# A nanobody against a STAS domain-containing protein, edit by edit

The target is a STAS domain-containing protein from Nonomuraea.

Target sequence: MLRVTVRRDRSAVVVALKGELDLHTQPLAEDAFAQVLTETAPHPSGVIADLSELTFCDSTGLSALISARHRLAADGRPLVLAGVHDRVTQVLSLTGLDRVFGCYATVAEAASALDQDG

Starting nanobody, numbered sequentially from its first residue: QVQLAESGGGLVQPGGSLRLSCSASGGTFGLIAMGWYRQAPGKQRELVASILIFPDGFTNYADSVKGRFTISRDNVEKRVYLEMNNLKPEDTAVYYCNALDMSNTYWGQGTQVTVSS

This is the structural model for those sequences.
């Protein structure tokens, strides 16, 4: 089961993924990222995928995150990951996906990084 | 639980080519990725290439091997290949196949690749 919430945090949009991201729940995540793409914002800084309560993710789940990043990048918005810890951190490192995404321990850190706008 | 078997290592001259193969068996249903790491004497084990286990075959490479090495997989079996072209002395290392699911990381025993005149 997956619960997905979307909220604004100043200039960023936070998509929180709680539970299991797999073949059966992937559409919920896709719908949430599609919702972000249809919203109008004066100065989008980016999108944060909050993984702090994600308990399961398989290759379909990883593919969904990669696809979301690709679509958001086409819209000029970076996608970063927050709440990456324990086994998820190891998986991202071992696959090299940590170099594809920006990864932060907390949503607050991810939001701060996006606000600085380099 | 998952068993990895590497093959294809050996001695090759600079500029030469090798193809590594790795097969996964046992409880492979939950695997999310396979890949190759290498470790040269006196250095830390480093990622060479990885590939996700699903149709699009998303791949990542270390900068030092981009354009020379290619990872691929057999869609029917849990098997990956590393095509290594234009080999250099600095590619000399033990190459380890790895595989992972969301719970565990599995490593092969390694295969020696030596690039020398």
């Amino acid at each position: 089961m997956l619960r997905v919430t979307v909220r604004r945090d100043r200039s960023a949009v936070v998509v929180a993924l709680k539970g299991e991201l797999d073949l059966h729940t992937q559409p919920l995540a896709e719908d949430a990222f599609a919702q972000v793409l249809t919203e109008t914002a004066p100065h989008p800084s980016g999108v944060i995928a909050d993984l702090s309560e994600l308990t399961f993710c398989d290759s379909t789940g990883l593919s969904a995150l990669i696809s979301a990043r690709h679509r958001l990048a086409a819209d000029g918005r970076p996608l970063v990951l927050a709440g990456v810890h324990d086994r998820v951190t190891q998986v991202l490192s071992l696959t090299g996906l940590d170099r594809v995404f920006g990864c932060y321990a907390t949503v607050a850190e991810a939001a701060s990084a996006l606000d600085q706008d380099g | 639980q998952v068993q990895l078997a590497e093959s294809g290592g050996g001695l090759v001259q600079p500029g030469g080519s090798l193809r590594l193969s790795c097969s996964a068996s046992g409880g492979t249903f939950g695997l999310i990725a396979m890949g190759w790491y290498r470790q040269a004497p006196g250095k830390q084990r480093e990622l060479v290439a990885s590939i996700l286990i699903f149709p699009d075959g998303f791949t990542n490479y270390a900068d030092s091997v981009k354009g020379r090495f290619t990872i691929s997989r057999d869609n029917v079996e849990k098997r990956v290949y590393l095509e290594m072209n234009n080999l250099k002395p600095e590619d000399t290392a033990v190459y380890y196949c790895n595989a992972l699911d969301m719970s565990n990381t599995y490593w092969g025993q390694g295969t020696q690749v030596t690039v020398s005149s």

The structures here are computed models, and the verdicts on each variant come from predicted interface scores, not from measured affinities.

## Variant 1: L31F

Leu31 sits in CDR1 of the binder. In the starting design, which is the first current lead, it makes no steady contact with the target. The edit replaces it with the larger, aromatic Phe.

Summary for L31F: a neutral change, as predicted. The current lead stays as it is.

Phe31 makes no steady contact either. With no target surface in reach, a bigger nonpolar side chain probably has little to act on.

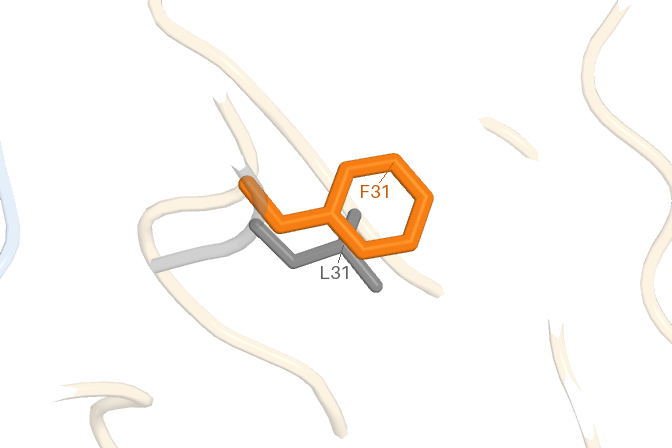
Close-up of L31F, with the old side chain in gray and the new one in orange; no target residue is close enough to be drawn. Throughout, dashed lines are the polar contacts of just the one model drawn; the text counts only contacts that most of the models share.

## Variant 2: L52D

Leu52, in CDR2, packs against Leu62 of the target. The edit puts a negatively charged Asp in its place.

L52D likely makes a looser binder than the current lead, which is kept.

The model does not place Asp52 reliably, so its contacts cannot be read. A plausible reason for the loss is that a charged side chain is a poor partner for a nonpolar residue such as the target's Leu62.

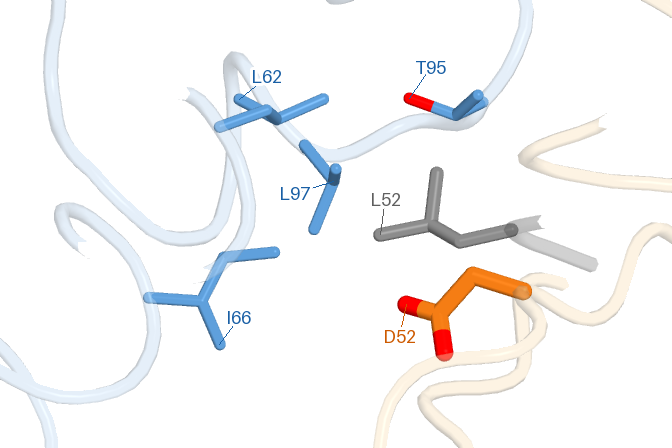
Close-up of L52D, with target residues Leu62, Ile66, Thr95 and Leu97.

## Variant 3: S50N

Ser50, also in CDR2, uses its side chain to hydrogen-bond to the backbone of the target's Thr95, and it packs against that residue too. Asn is larger but still polar and uncharged.

For the S50N variant, the predicted binding affinity holds steady, and the current lead remains.

Asn50 still packs against Thr95, but its hydrogen bond now goes to the backbone of the target's Leu94. Around it, the binder's Leu52 picks up Thr95 and Asn60 gains a hydrogen bond to Arg99. In exchange, Tyr37 loses both its hydrogen bond and its packing at Leu94, and Asn60 loses its hydrogen bond to the backbone of Thr95. The gains and losses may roughly cancel.

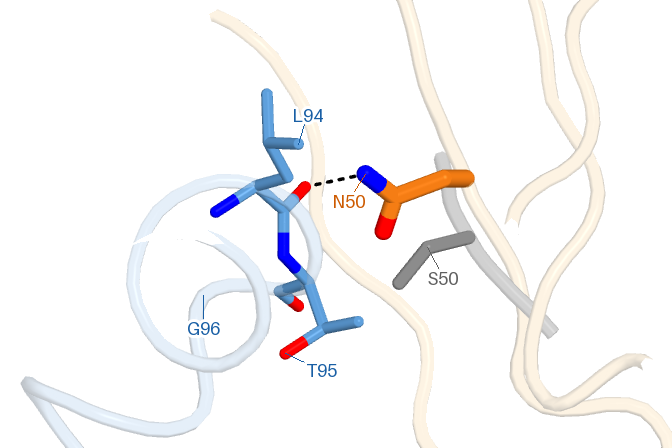
Close-up of S50N, with target residues Leu94, Thr95 and Gly96.

## Variant 4: D56N

Asp56 lies in CDR2, where it makes only marginal contact with the target's Ser63. Asn has nearly the same size but no charge.

Summary for D56N: predicted to be a neutral change, so the current lead is retained.

Asn56 has no steady contact with the target. Since the original contact was so slight, removing the charge probably costs little in this pose.

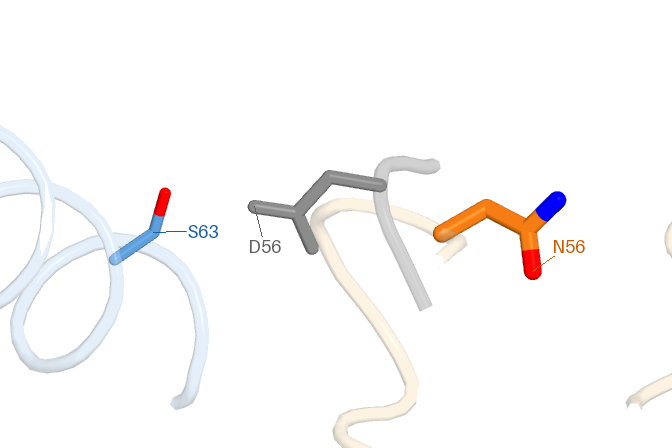
Close-up of D56N, with target residue Ser63.

## Variant 5: S50I, P55I, F58L, T105D

Four edits arrive together. In CDR2, Ser50 has the hydrogen bond and packing at Thr95 described above, Pro55 has no steady contact, and Phe58 packs against the target's Ile66, Leu97 and Val100. In CDR3, Thr105 hydrogen-bonds to the target's Arg87 and packs against Leu94.

The combination likely makes a tighter binder than the current lead, and it becomes the new one.

The whole pose shifts. Ile50 now packs against the target's Leu94 and Thr95, Ile55 grazes Ile66, and Leu58 packs against Gly96 and Leu97. Asp105 forms a salt bridge with Arg87. Elsewhere, the binder's Ile32 gains Leu62, and Leu52 gains Thr95 and Leu97, while Tyr37 loses its contacts with Leu94 and Asn60 its hydrogen bond to the backbone of Thr95. Pairing opposite charges at Arg87 is an attractive explanation, but the four edits were never separated, so none can claim the gain.

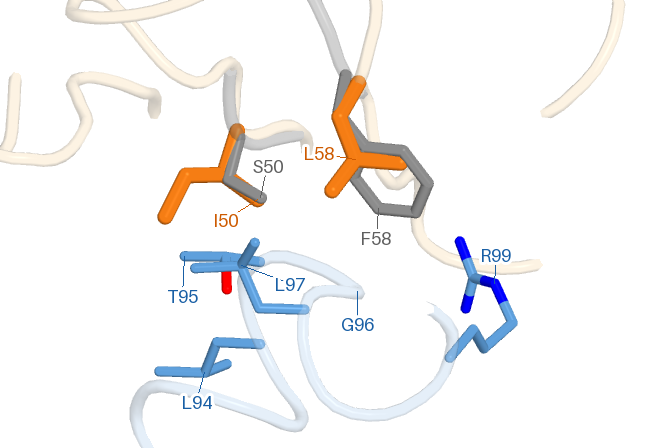
Close-up of S50I and F58L, with the old binder laid onto the new pose and target residues Leu94, Thr95, Gly96, Leu97 and Arg99.

## Variant 6: S103T

In the new lead, Ser103 of CDR3 packs against the target's Phe56. Thr keeps the hydroxyl group and adds a methyl.

For the S103T variant, the predicted affinity holds steady. The current lead is unchanged.

Thr103 makes only light contact with Thr55, Phe56, Cys57 and Arg87 of the target. The two side chains are similar in size and polarity, which may be why so little changes.

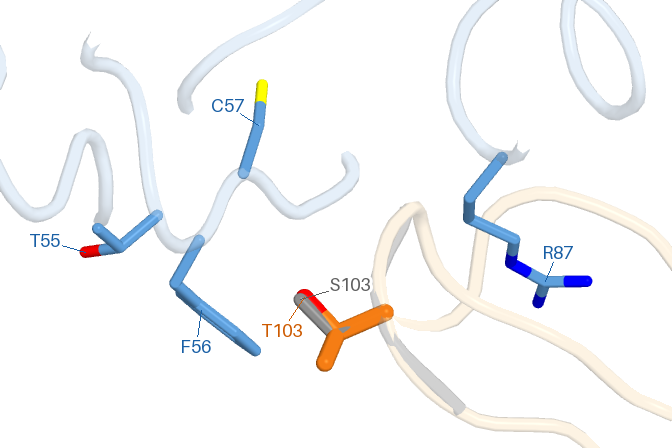
Close-up of S103T, with target residues Thr55, Phe56, Cys57 and Arg87.

## Variant 7: L100Q

Leu100, in CDR3, packs against the target's Val91. Gln is of comparable size but polar.

Summary for L100Q: a large predicted setback. The current lead stays.

Gln100 has only glancing contact with Arg87, Val91 and Leu94 of the target. Two neighbors do gain contacts, Asn60 with Thr95 and Met102 with Asp58, yet these do not rescue the prediction. The likely problem is a polar side chain facing the nonpolar Val91.

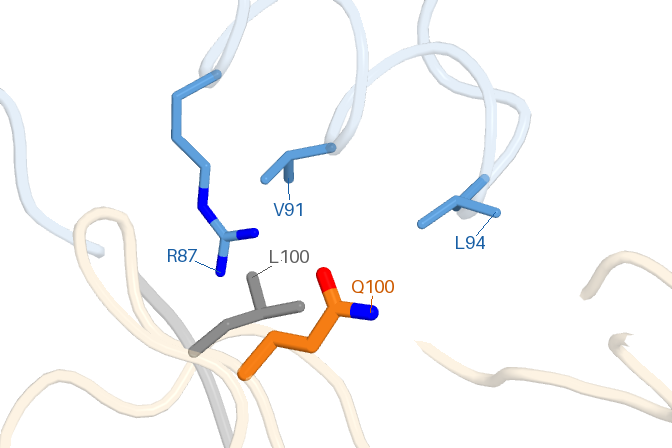
Close-up of L100Q, with target residues Arg87, Val91 and Leu94.

## Variant 8: I32Q

Ile32, in CDR1, packs against Asp58, Ser59 and Leu62 of the target. The edit again exchanges a nonpolar side chain for Gln.

I32Q likely makes a much looser binder than the current lead, which is kept.

Gln32 has no reliable placement in the model, so there are no new contacts to compare. Its polarity probably suits the nonpolar Leu62 poorly.

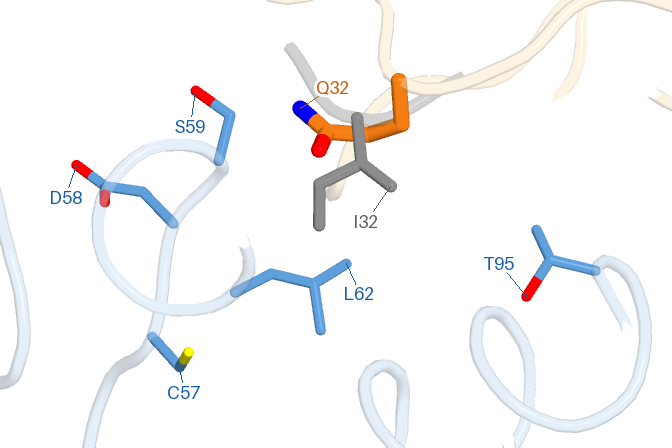
Close-up of I32Q, with target residues Cys57, Asp58, Ser59, Leu62 and Thr95.

## Variant 9: F54R, I55M, L100M, S103M

This variant changes two residues in CDR2 and two in CDR3. Phe54 packs against the target's Ser59, Leu62, Ser63 and Ile66, and Ile55 lightly meets Ile66. Leu100 packs against Val91, and Ser103 against Phe56.

For this four-edit variant, the predicted binding affinity declines sharply, and the current lead holds its place.

None of the four new side chains is placed with confidence. The positive charge of Arg54 near Leu62 and Ile66 is a reasonable suspect, but the three Met edits came with it, and nothing here separates their effects.

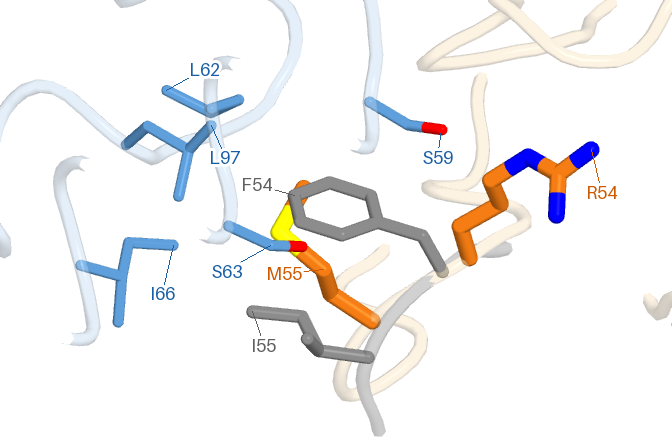
Close-up of F54R and I55M, with target residues Ser59, Leu62, Ser63, Ile66 and Leu97.

## Variant 10: I32V

Position 32 returns, with Ile32 still packing against the target's Asp58, Ser59 and Leu62. Val is also nonpolar but one methylene group smaller.

Summary for I32V: a predicted improvement. This variant becomes the current lead.

Val32 packs only against Ser59. Nearby, the binder's Asn60 gains packing on Thr95 and Met102 gains Asp58, while Met102 loses the hydrogen bond from its backbone to Arg87. Val keeps the position nonpolar, unlike Gln, but the contacts do not clearly explain why it should outdo Ile.

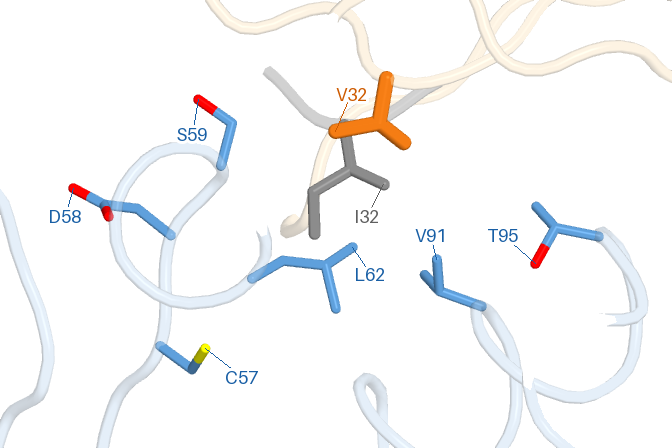
Close-up of I32V, with target residues Cys57, Asp58, Ser59, Leu62, Val91 and Thr95.

## Variant 11: G30T, F54T, T59L, S103W

Phe54 has the broadest contact of the four residues edited here, packing against the target's Ser59, Leu62, Ser63 and Ile66. The others touch the target only lightly: Gly30 of CDR1 at Ser59, Thr59 of CDR2 at Thr95, and Ser103 of CDR3 at Arg87.

Together, the edits likely make a much looser binder than the current lead, which remains in place.

Thr54 keeps only Ser59. Thr30 and Trp103 both pack against the target's Phe56, and Leu59 lightly meets Thr95 and Arg99. Val32 trades Ser59 for Asp58 and Leu62, while Asn60 loses its packing on Thr95 and Met102 its packing on Asp58. The shrunken nonpolar contact at position 54 may contribute, but the edits are not isolated.

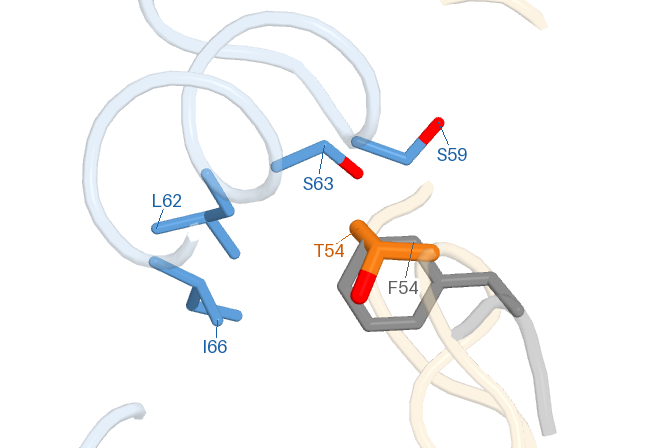
Close-up of F54T, with target residues Ser59, Leu62, Ser63 and Ile66.

## Variant 12: L52F

In the current lead, Leu52 packs against the target's Thr95 and Leu97. Phe is nonpolar too, but bulkier and aromatic.

For the L52F variant, the predicted affinity falls by a large margin. The current lead stays.

Phe52 cannot be placed confidently. Because the edit keeps the side chain nonpolar, its size or shape is the likelier difficulty.

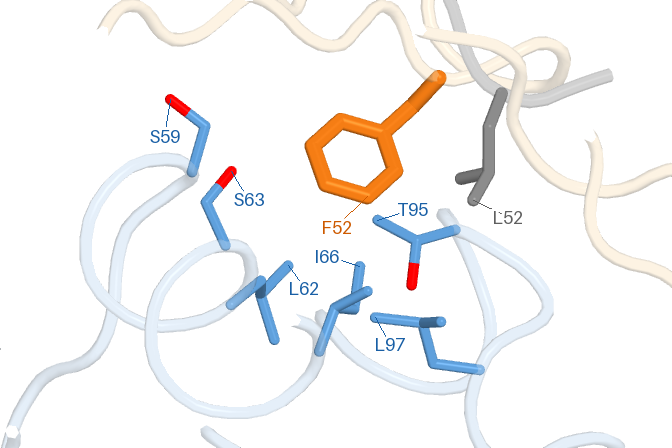
Close-up of L52F, with target residues Ser59, Leu62, Ser63, Ile66, Thr95 and Leu97.

## Variant 13: A33L

Ala33, in CDR1, is a small residue in slight contact with the target's Thr95. Leu is considerably larger.

Summary for A33L: a large setback by prediction, with the current lead retained.

Leu33 does pack against the target's Leu94. Val32 also gains Val91, and the backbone of Met102 regains its hydrogen bond to Arg87. Against that, Leu52 loses Leu97, Leu58 loses Val100, and Asn60 loses its hydrogen bond to Arg99. The added bulk may disturb these CDR2-side contacts.

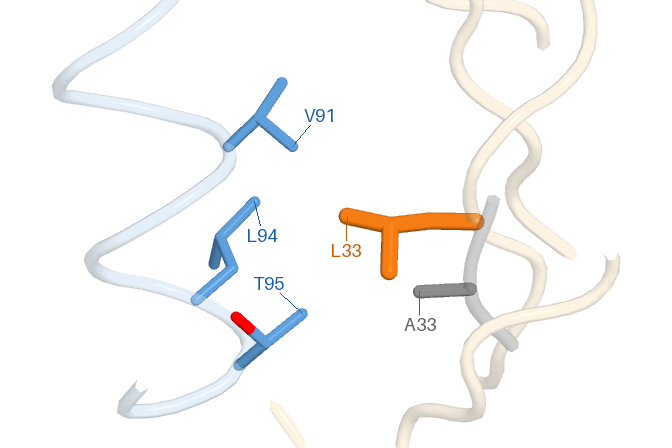
Close-up of A33L, with target residues Val91, Leu94 and Thr95.

## Variant 14: I55Y, D101W, M102G, S103Y

Ile55 now packs against the target's Ile66. In CDR3, the backbone of Asp101 hydrogen-bonds to Arg87, Met102 packs against Cys57, Asp58, Leu62, Val88 and Val91, and Ser103 lightly meets Arg87.

The four edits likely make a far looser binder than the current lead, which is not replaced.

The pose shifts. Tyr55 packs against Ile66 and His70, Trp101 against Phe56, and Tyr103 against a broad patch from Thr55 to Val91, with a backbone hydrogen bond to Arg87. Gly102 retains only faint contacts, and Ile50, Leu58 and Asn60 each lose some packing. Gly has no side chain to replace what Met102 offered, which may matter, though the edits cannot be told apart.

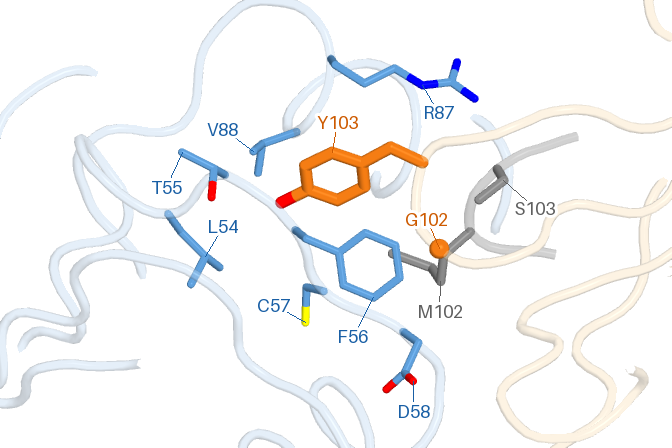
Close-up of M102G and S103Y, with target residues Leu54, Thr55, Phe56, Cys57, Asp58, Arg87 and Val88.

## Variant 15: F54S

Here position 54 changes alone. Phe54 packs against the target's Ser59, Leu62, Ser63 and Ile66, and Ser is small and polar.

For the F54S variant, the predicted binding affinity declines, so the current lead stands.

Ser54 only brushes Ser59 and Ser63. Val32 exchanges Ser59 for Asp58 and Leu62, and the backbone of Ile53 gains a hydrogen bond to Ser59, but Ile55 loses Ile66 and Met102 loses Asp58. Ser is probably too small and polar to replace the nonpolar contact with Leu62 and Ile66.

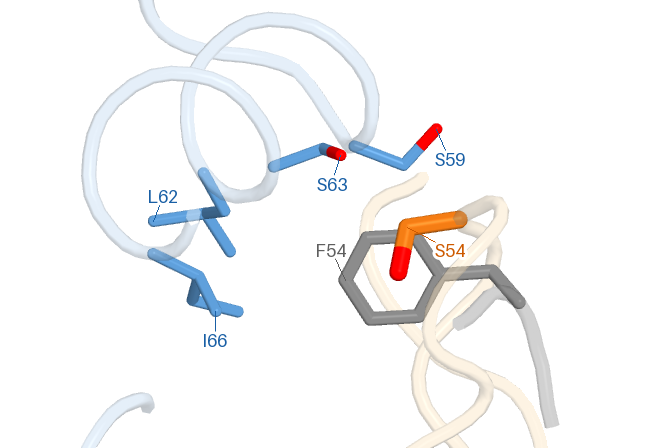
Close-up of F54S, with target residues Ser59, Leu62, Ser63 and Ile66.

## Variant 16: F54I

The same Phe54, with the same four target contacts, is now replaced by Ile, which is nonpolar but smaller and not aromatic.

Summary for F54I: a predicted improvement, and the new current lead.

Ile54 packs against Leu62 alone, and Val32 gains Leu62 as well. Staying nonpolar probably helps, in contrast to Ser, but the shorter contact list does not explain why Ile surpasses Phe.

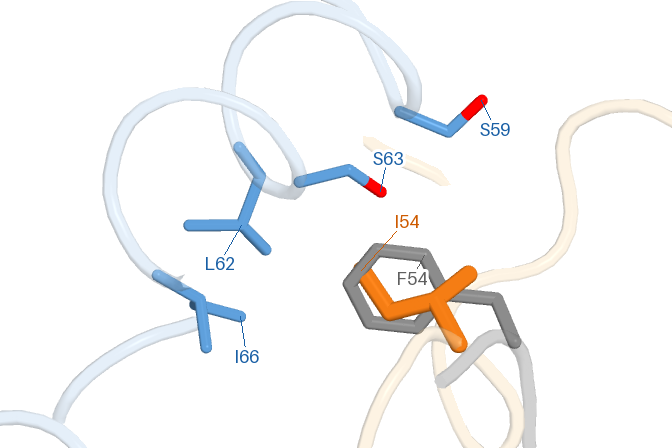
Close-up of F54I, with target residues Ser59, Leu62, Ser63 and Ile66.

## The overall best design

The F54I variant finishes as the best design, predicted to be far better than the start. It carries I32V, S50I, F54I, P55I, F58L and T105D.

Final nanobody sequence: QVQLAESGGGLVQPGGSLRLSCSASGGTFGLVAMGWYRQAPGKQRELVAIILIIIDGLTNYADSVKGRFTISRDNVEKRVYLEMNNLKPEDTAVYYCNALDMSNDYWGQGTQVTVSS

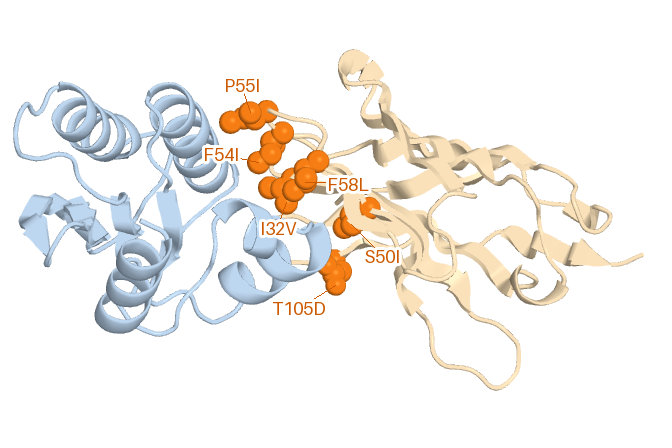
The whole final complex, with the target in pale blue, the binder in pale orange and the side chains that differ from the start as orange spheres.

## What this target wants from a binder

The predictions favor a nonpolar CDR2 surface. Leu52 is the most demanding position there: both charged Asp and bulky Phe are predicted to hurt. Position 54 favors a mid-sized nonpolar side chain, with Ile ahead of Phe and Phe ahead of Ser. Ile50, Ile55 and Leu58 complete this surface against the target's Leu94, Thr95, Ile66, Leu97 and Val100, but they arrived together, so their separate value is unproven.

In CDR1, position 32 favors Val over Ile and tolerates Gln poorly, while position 33 favors small Ala over Leu. In CDR3, Leu100 meets the target's Val91, and polar Gln is a poor substitute. Met102 fills a largely nonpolar patch, though its only edit came in a group.

Polar contacts matter around the target's Arg87. Asp105 offers it a salt bridge, and the backbones of Asp101 and Asn104 hydrogen-bond to it. The acidic side chain is a promising feature, not an isolated one. Asn60 adds hydrogen bonds to Arg99 and to the backbone of Leu94.

What the predictions advise against is placing polar or charged side chains where the binder meets Leu62 or Val91, and adding bulk at positions 33 or 52. They also show that a new contact is not automatically a gain: several variants pick up packing and still fare worse.